# Mutations in a minibinder against a Synechococcus DUF3303 protein

The target is a DUF3303 domain-containing protein from an unclassified Synechococcus.

Target sequence: MTPLLKQPMRFVCNWSAPDAGRDPGYASACVGYMNSGKPMDQFDGFQVVSRVFYPQSGGGMMLVEANSLWHVYQFTGPWTKAFGVSIDVIPALSDEEFVSAEAAIAAAQS

Starting binder sequence: VKKLPKNSPEGKKKRRFRAFLRELDRLIDKNGPLSKTLKKLKKAFKKLFKKMFKDYDEEEFFDED

Co-folded model of the target and the binder:
Amino acid sequence: MTPLLKQPMRFVCNWSAPDAGRDPGYASACVGYMNSGKPMDQFDGFQVVSRVFYPQSGGGMMLVEANSLWHVYQFTGPWTKAFGVSIDVIPALSDEEFVSAEAAIAAAQS
Amino acid sequence: VKKLPKNSPEGKKKRRFRAFLRELDRLIDKNGPLSKTLKKLKKAFKKLFKKMFKDYDEEEFFDED
């Protein structure tokens, strides 16, 4: 058991597909991914917590838990390489992690 | 080479992944304007599929109808 698996990192992934160059295959592939049972939504060191799509822009947002950015990239990379999807990946803290981090900062400053 | 129990979490994931790869094949066969980007997506996911399930029987992946 490794410490990273007990407290995975969280990332907010916001992506967009350019409207002017939008590939009609992108939406079809996304539908196919969902209908096939979302085979990459969970694998060793990674899971999708939630996902929404922005139908007007062709983009979306997902909150993921992962052991590293490398694990996030295993999910996002195929889409980026194939369709040129622009993805902002933002590391984030849970409520508990935020409280813990603030307490540690306060203790160091006292 | 190991056989995956078909109702295990890993077996279900393998079947869903194969279903996605078949759907990409169907979309690629459907029409030319979509095929280049879809082929790139399929290639990337096929490599990932092989890596994820390399300890299991690969014959099921290539011989499945």

Nothing here has been measured: the structures and all effects on binding are computed predictions.

1. With Arg16Ala, the binder is predicted to bind less strongly, so the starting design remains the baseline. Arg16, on the binder's first helix, lies against the target's Ser36 and Gly37. Alanine probably cannot reach that far, although the mutant's placement is too uncertain to show what is lost.

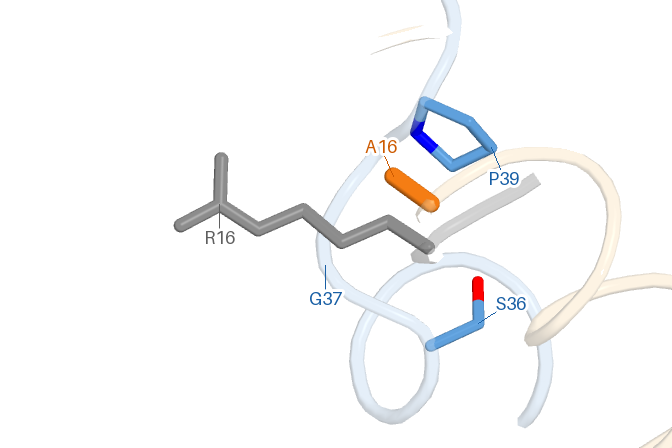
Arg16Ala near target Ser36, Gly37 and Pro39, with the old side chain gray, the new one orange and target residues blue. These views use one predicted model apiece and draw its polar contacts as dashes; the text counts only contacts that most of the models share.

2. The predicted interface for Phe20Val is worse than the baseline's. One turn along, Phe20 contacts the target's Gly32, Tyr33, Pro39 and Trp79. The mutant cannot be docked reliably, but a short, branched valine would presumably leave much of this largely nonpolar site empty. Phe20 stays.

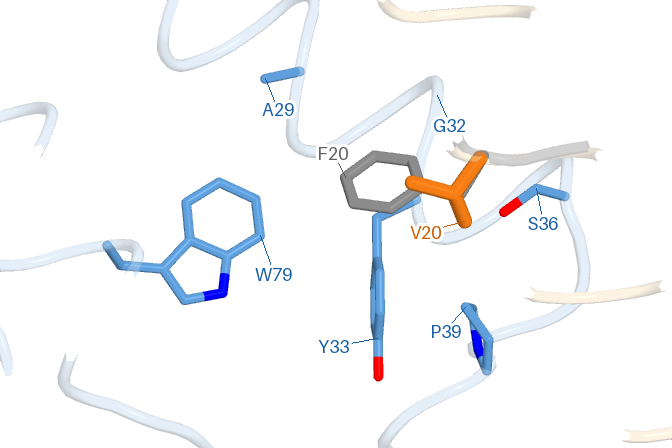
Phe20Val, laid onto the earlier design's pose, near target Gly32, Tyr33, Pro39 and Trp79.

3. The Phe17Tyr mutant is predicted to bind worse and is dropped. Phe17, in the first helix, rests on the target's Pro39 and Met40. An added hydroxyl may be awkward against these nonpolar side chains, though there is no dependable pose to check this against.

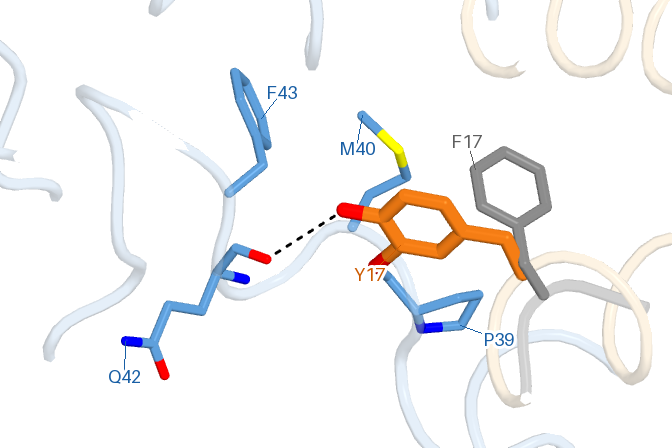
Phe17Tyr beside target Pro39, Met40, Gln42 and Phe43.

4. Given Thr37Ser, the binder is expected to bind more strongly, and this becomes the baseline. Thr37, in the second helix, hydrogen-bonds to the target's Asp23 and touches Phe83. Serine keeps both interactions and adds a hydrogen bond to the target's Ala82 backbone. Losing the methyl group may let the hydroxyl settle closer.

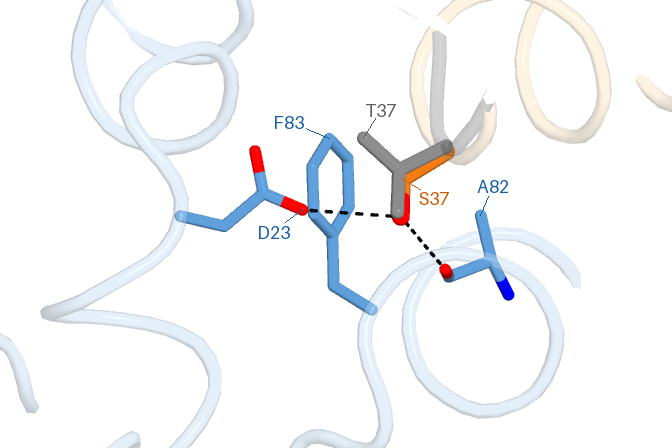
Thr37Ser among target Asp23, Ala82 and Phe83.

5. For Lys13Gln, the modelled interface improves, and the mutation is carried forward. Lys13, in the first helix, initially hydrogen-bonded to the target's Gln42 backbone, but in the current baseline it only grazes that loop. Glutamine bonds to the backbone of both Pro39 and Gln42. Its amide, able to donate and accept, seems well suited to exposed main chain.

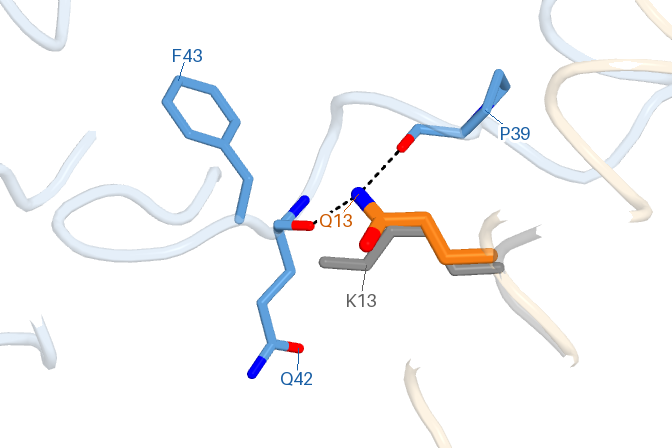
Lys13Gln beside target Pro39, Gln42 and Phe43.

6. The Phe45Met mutant is computed to bind worse, so Phe45 stays. Both side chains reach from the second helix to the target's Pro78 and Trp79. The partners alone do not explain the loss, but a rigid, flat ring may fit those two rings better than a flexible chain does.

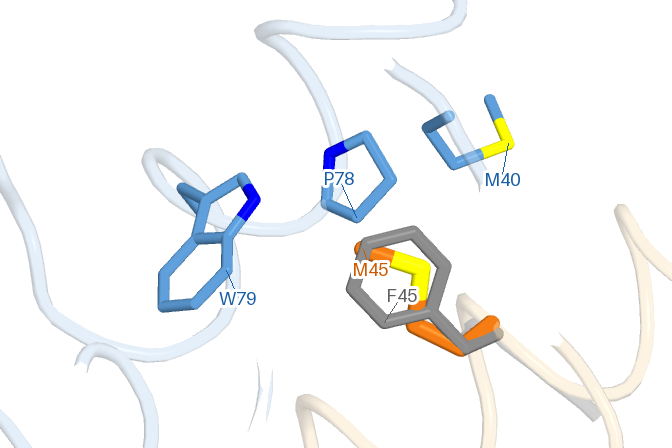
Phe45Met near target Met40, Pro78 and Trp79.

7. With Arg18Lys, predicted binding is about as strong as before, and the baseline stands. Neither side chain makes a lasting contact with the target from this first-helix position, and the positive charge is conserved.

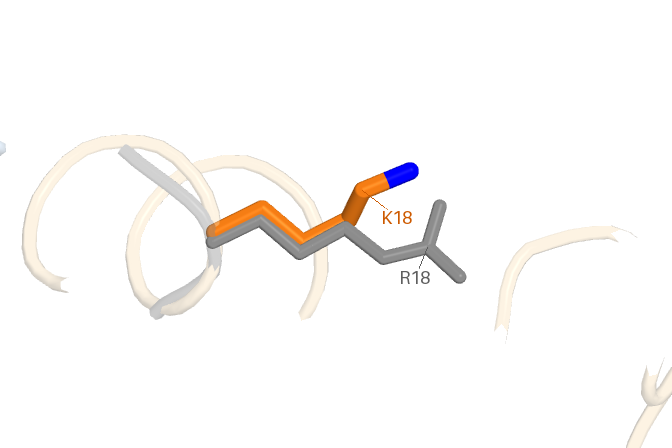
Arg18Lys, with no target residue close enough to draw.

8. The interface predicted for Glu23Ala is poorer, and the mutation is left out. The binder's Glu23, in the first helix, lies across the target's Gly32, which alanine hardly reaches. Glycine leaves the helix surface open, and a longer side chain probably helps to cover it.

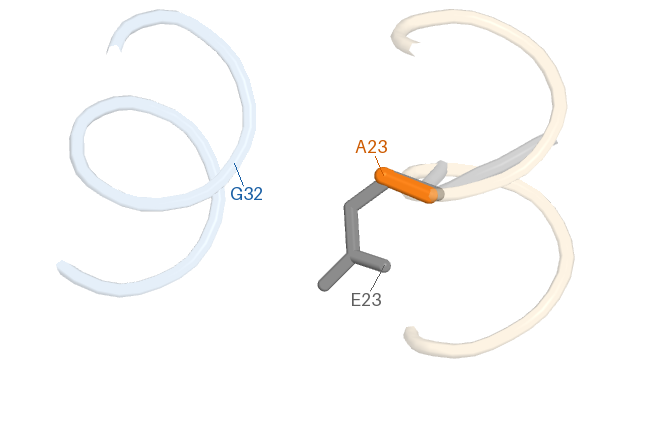
Glu23Ala opposite target Gly32.

9. The Gln13Leu mutant is predicted to bind far worse, and Gln13 is retained. Leucine is similar in size but cannot make the side-chain hydrogen bonds to the target's Pro39 and Gln42 backbone. The mutant's pose is uncertain, yet the result supports a need for polarity here.

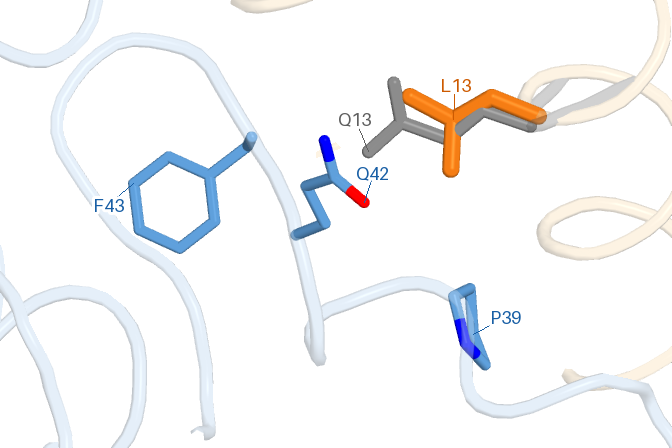
Gln13Leu beside target Pro39, Gln42 and Phe43.

10. Carrying Phe20Tyr/Asn31Val, the binder is expected to bind much less strongly, and neither mutation is kept. Tyr20 gains a hydrogen bond to the target's Ala29 backbone and touches Ser36, but loses Trp79, while the binder's Arg16 comes off Ser36. At the end of the first helix, Val31 gives up asparagine's faint contact with the target's Pro24. A displaced ring at position 20 is a plausible cause, but the two effects cannot be separated.

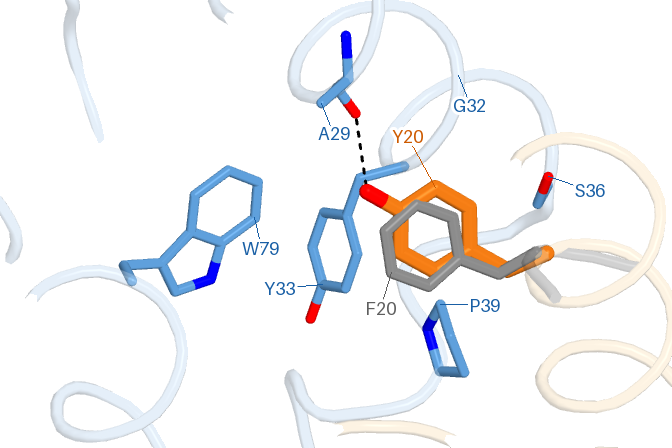
Phe20Tyr among target Ala29, Gly32, Tyr33, Ser36, Pro39 and Trp79.

11. For Arg16Leu/Glu23Leu/Ser37Asn, the computed interface is far worse, so the baseline holds. Leu16 keeps the target's Gly37 and Pro39 but loses Ser36, and Leu23 still covers Gly32. Asn37 retains the hydrogen bond to the target's Asp23 but not the one to the Ala82 backbone. The binder's Phe20 also trades Trp79 for Ser36, as position 20 did in the previous mutant. That shift may matter, though no single mutation can be blamed.

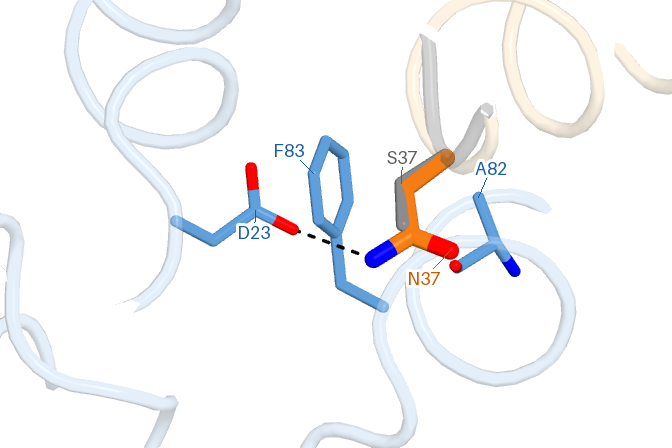
Ser37Asn among target Asp23, Ala82 and Phe83.

12. The Phe17Met mutant is predicted to bind about as well as the baseline and is not adopted. Methionine preserves the contacts with the target's Pro39 and Met40. Taken with the tyrosine result, this suggests that the site needs a nonpolar side chain, but not necessarily a ring.

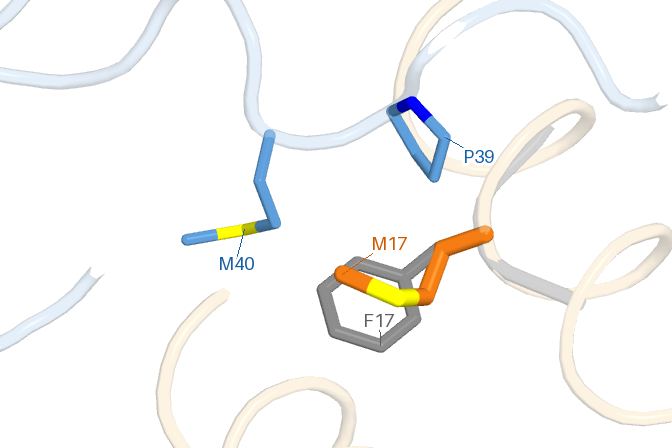
Phe17Met against target Pro39 and Met40.

13. With Asn31Asp, the binder is expected to bind less strongly, and Asn31 stays. Only a marginal contact with the target's Pro24 disappears, which hardly explains the result. The new negative charge may be unwelcome near the target's Asp23.

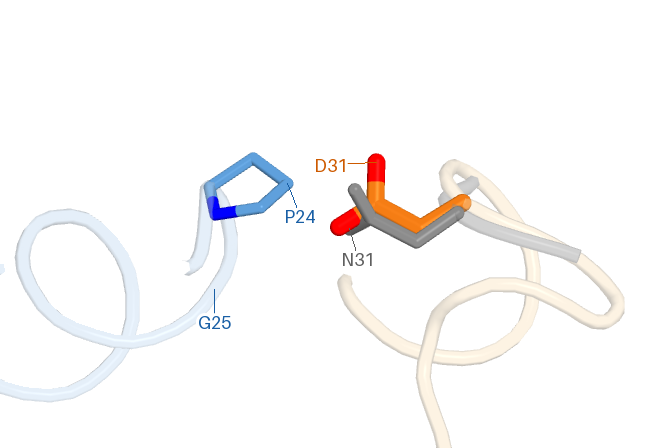
Asn31Asp near target Pro24 and Gly25.

14. The modelled interface for Gln13Asn is about equal to the baseline's, which keeps glutamine. The shorter amide loses the hydrogen bond to the target's Gln42, but still bonds to the Pro39 backbone and sits against that residue. Either amide appears to serve.

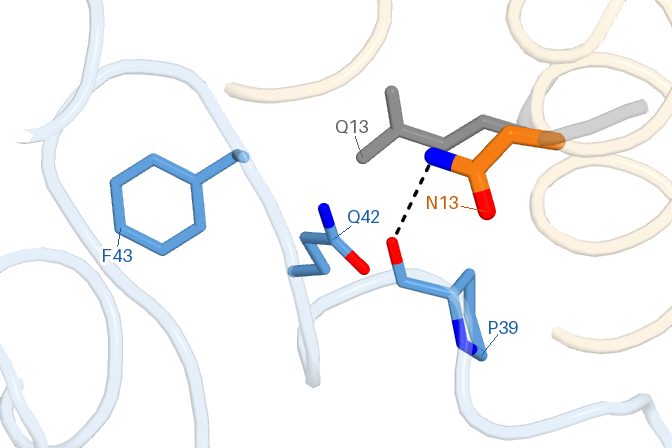
Gln13Asn beside target Pro39, Gln42 and Phe43.

15. The Lys14His/Arg16Lys mutant is predicted to bind better and becomes the baseline. Position 14, in the first helix, has no persistent target contact before or after. Lys16 keeps the target's Gly37 and Pro39 but lets go of Ser36. The contacts do not account for the gain, and neither mutation is tested alone.

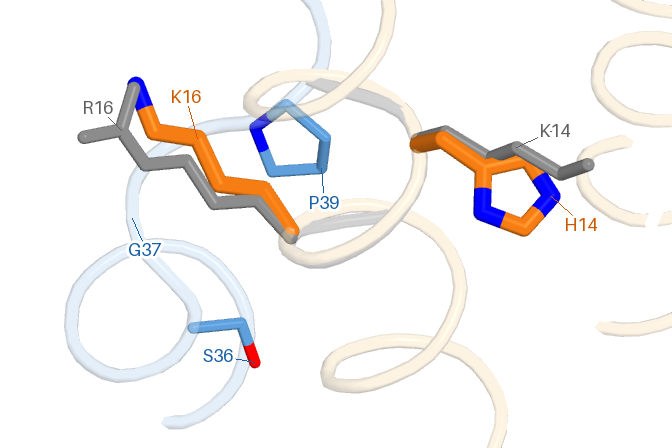
Arg16Lys and Lys14His, with target Ser36, Gly37 and Pro39.

16. Given Asn31Tyr/Leu34Asp/Ala44Leu, the binder is computed to bind more strongly, and all three are carried forward. Where asparagine only brushed the target's Pro24, Tyr31 covers Pro24 and Gly25 and hydrogen-bonds to Ser28. Asp34, in the loop between the helices, gives up leucine's contact with Pro24. Leu44, in the second helix, keeps the target's Pro78 and reaches Lys81 too. The binder's Leu38, Lys40 and Met52 also pick up the target's Phe83, Lys81 and Phe43, respectively. The wider contact surface probably helps, but the credit belongs to the set.

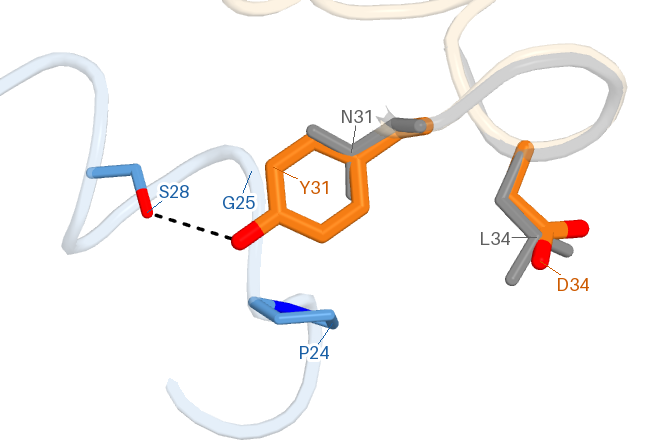
Asn31Tyr and Leu34Asp, with target Pro24, Gly25 and Ser28.

17. For Asp55Glu/Phe61Ile, the predicted interface is essentially unchanged, and so is the baseline. Both positions lie in the binder's C-terminal tail, and neither holds on to the target before or after mutation.

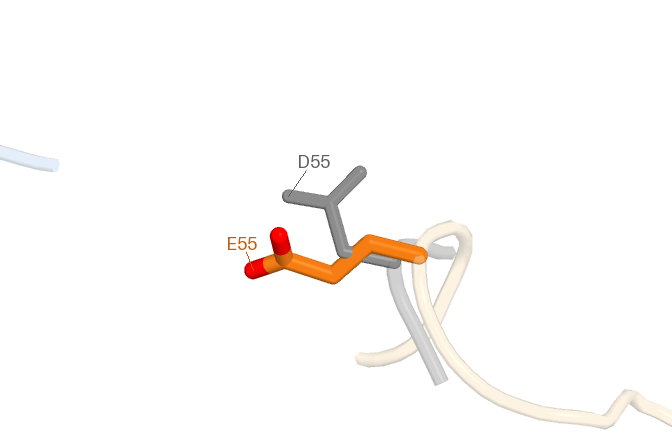
Asp55Glu, with no target residue within drawing range.

18. The Arg22Lys/Asp55Glu mutant is expected to bind about equally well and is set aside. Both mutations conserve charge, one in the first helix and one in the tail, at positions that do not engage the target.

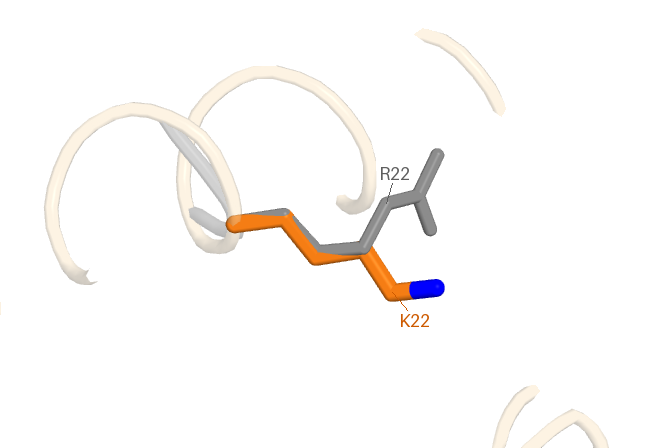
Arg22Lys, with no target residue near enough to show.

19. With Phe17Met/Leu38Ser, the binder is predicted to bind about as strongly, and the baseline is kept. Met17 again contacts the target's Pro39 and Met40. In the second helix, Ser38 loses leucine's contact with the target's Gly25 and only skims Phe83. Meanwhile the binder's Leu27 gains the target's Ala29, and Leu48 gains Gln74. These may compensate, or Leu38 may simply contribute little.

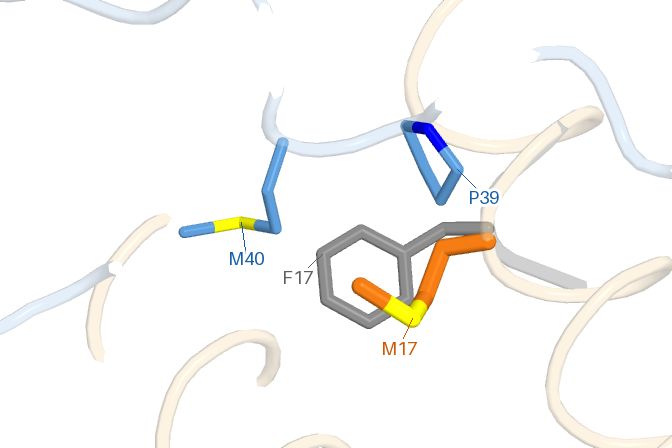
Phe17Met against target Pro39 and Met40.

The best design is mutant 16, which differs from the start by Lys13Gln/Lys14His/Arg16Lys/Asn31Tyr/Leu34Asp/Thr37Ser/Ala44Leu. It is predicted to bind far better than the starting binder, and its interface is modelled with confidence.

Final binder sequence: VKKLPKNSPEGKQHRKFRAFLRELDRLIDKYGPDSKSLKKLKKLFKKLFKKMFKDYDEEEFFDED

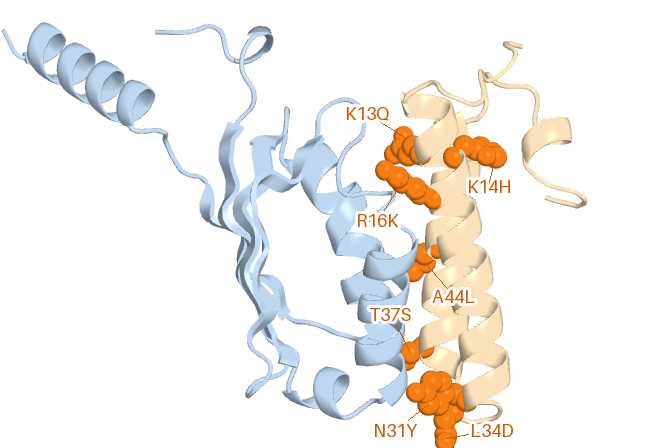
The final complex, with the target pale blue, the binder pale orange and side chains that differ from the start shown as orange spheres.

The predictions favor a binder with a nonpolar core against the target's Pro39, Met40, Pro78, Trp79 and Phe83. Phenylalanine is preferred at binder positions 20 and 45, while 17 accepts phenylalanine or methionine. Leu41, Leu48 and Met52 complete that core, though they are never varied.

Around it, the models favor small polar groups that meet the target's backbone: an amide at binder position 13 for the Pro39 to Gln42 loop, and serine at 37 for Ala82. That serine's earlier bond to the target's Asp23 is absent from the final model. Long side chains suit the edges, with lysine or arginine at 16 and glutamate at 23. Tyr31 and Leu44 extend the interface, although they are supported only as a set with Asp34.

The predictions argue against shrinking binder positions 16, 20 or 23, and against leucine at 13, tyrosine at 17, methionine at 45 or aspartate at 31. Combinations that draw position 20 away from the target's Trp79 also fare badly, while the substitutions tried at 18, 22 and in the tail make little predicted difference.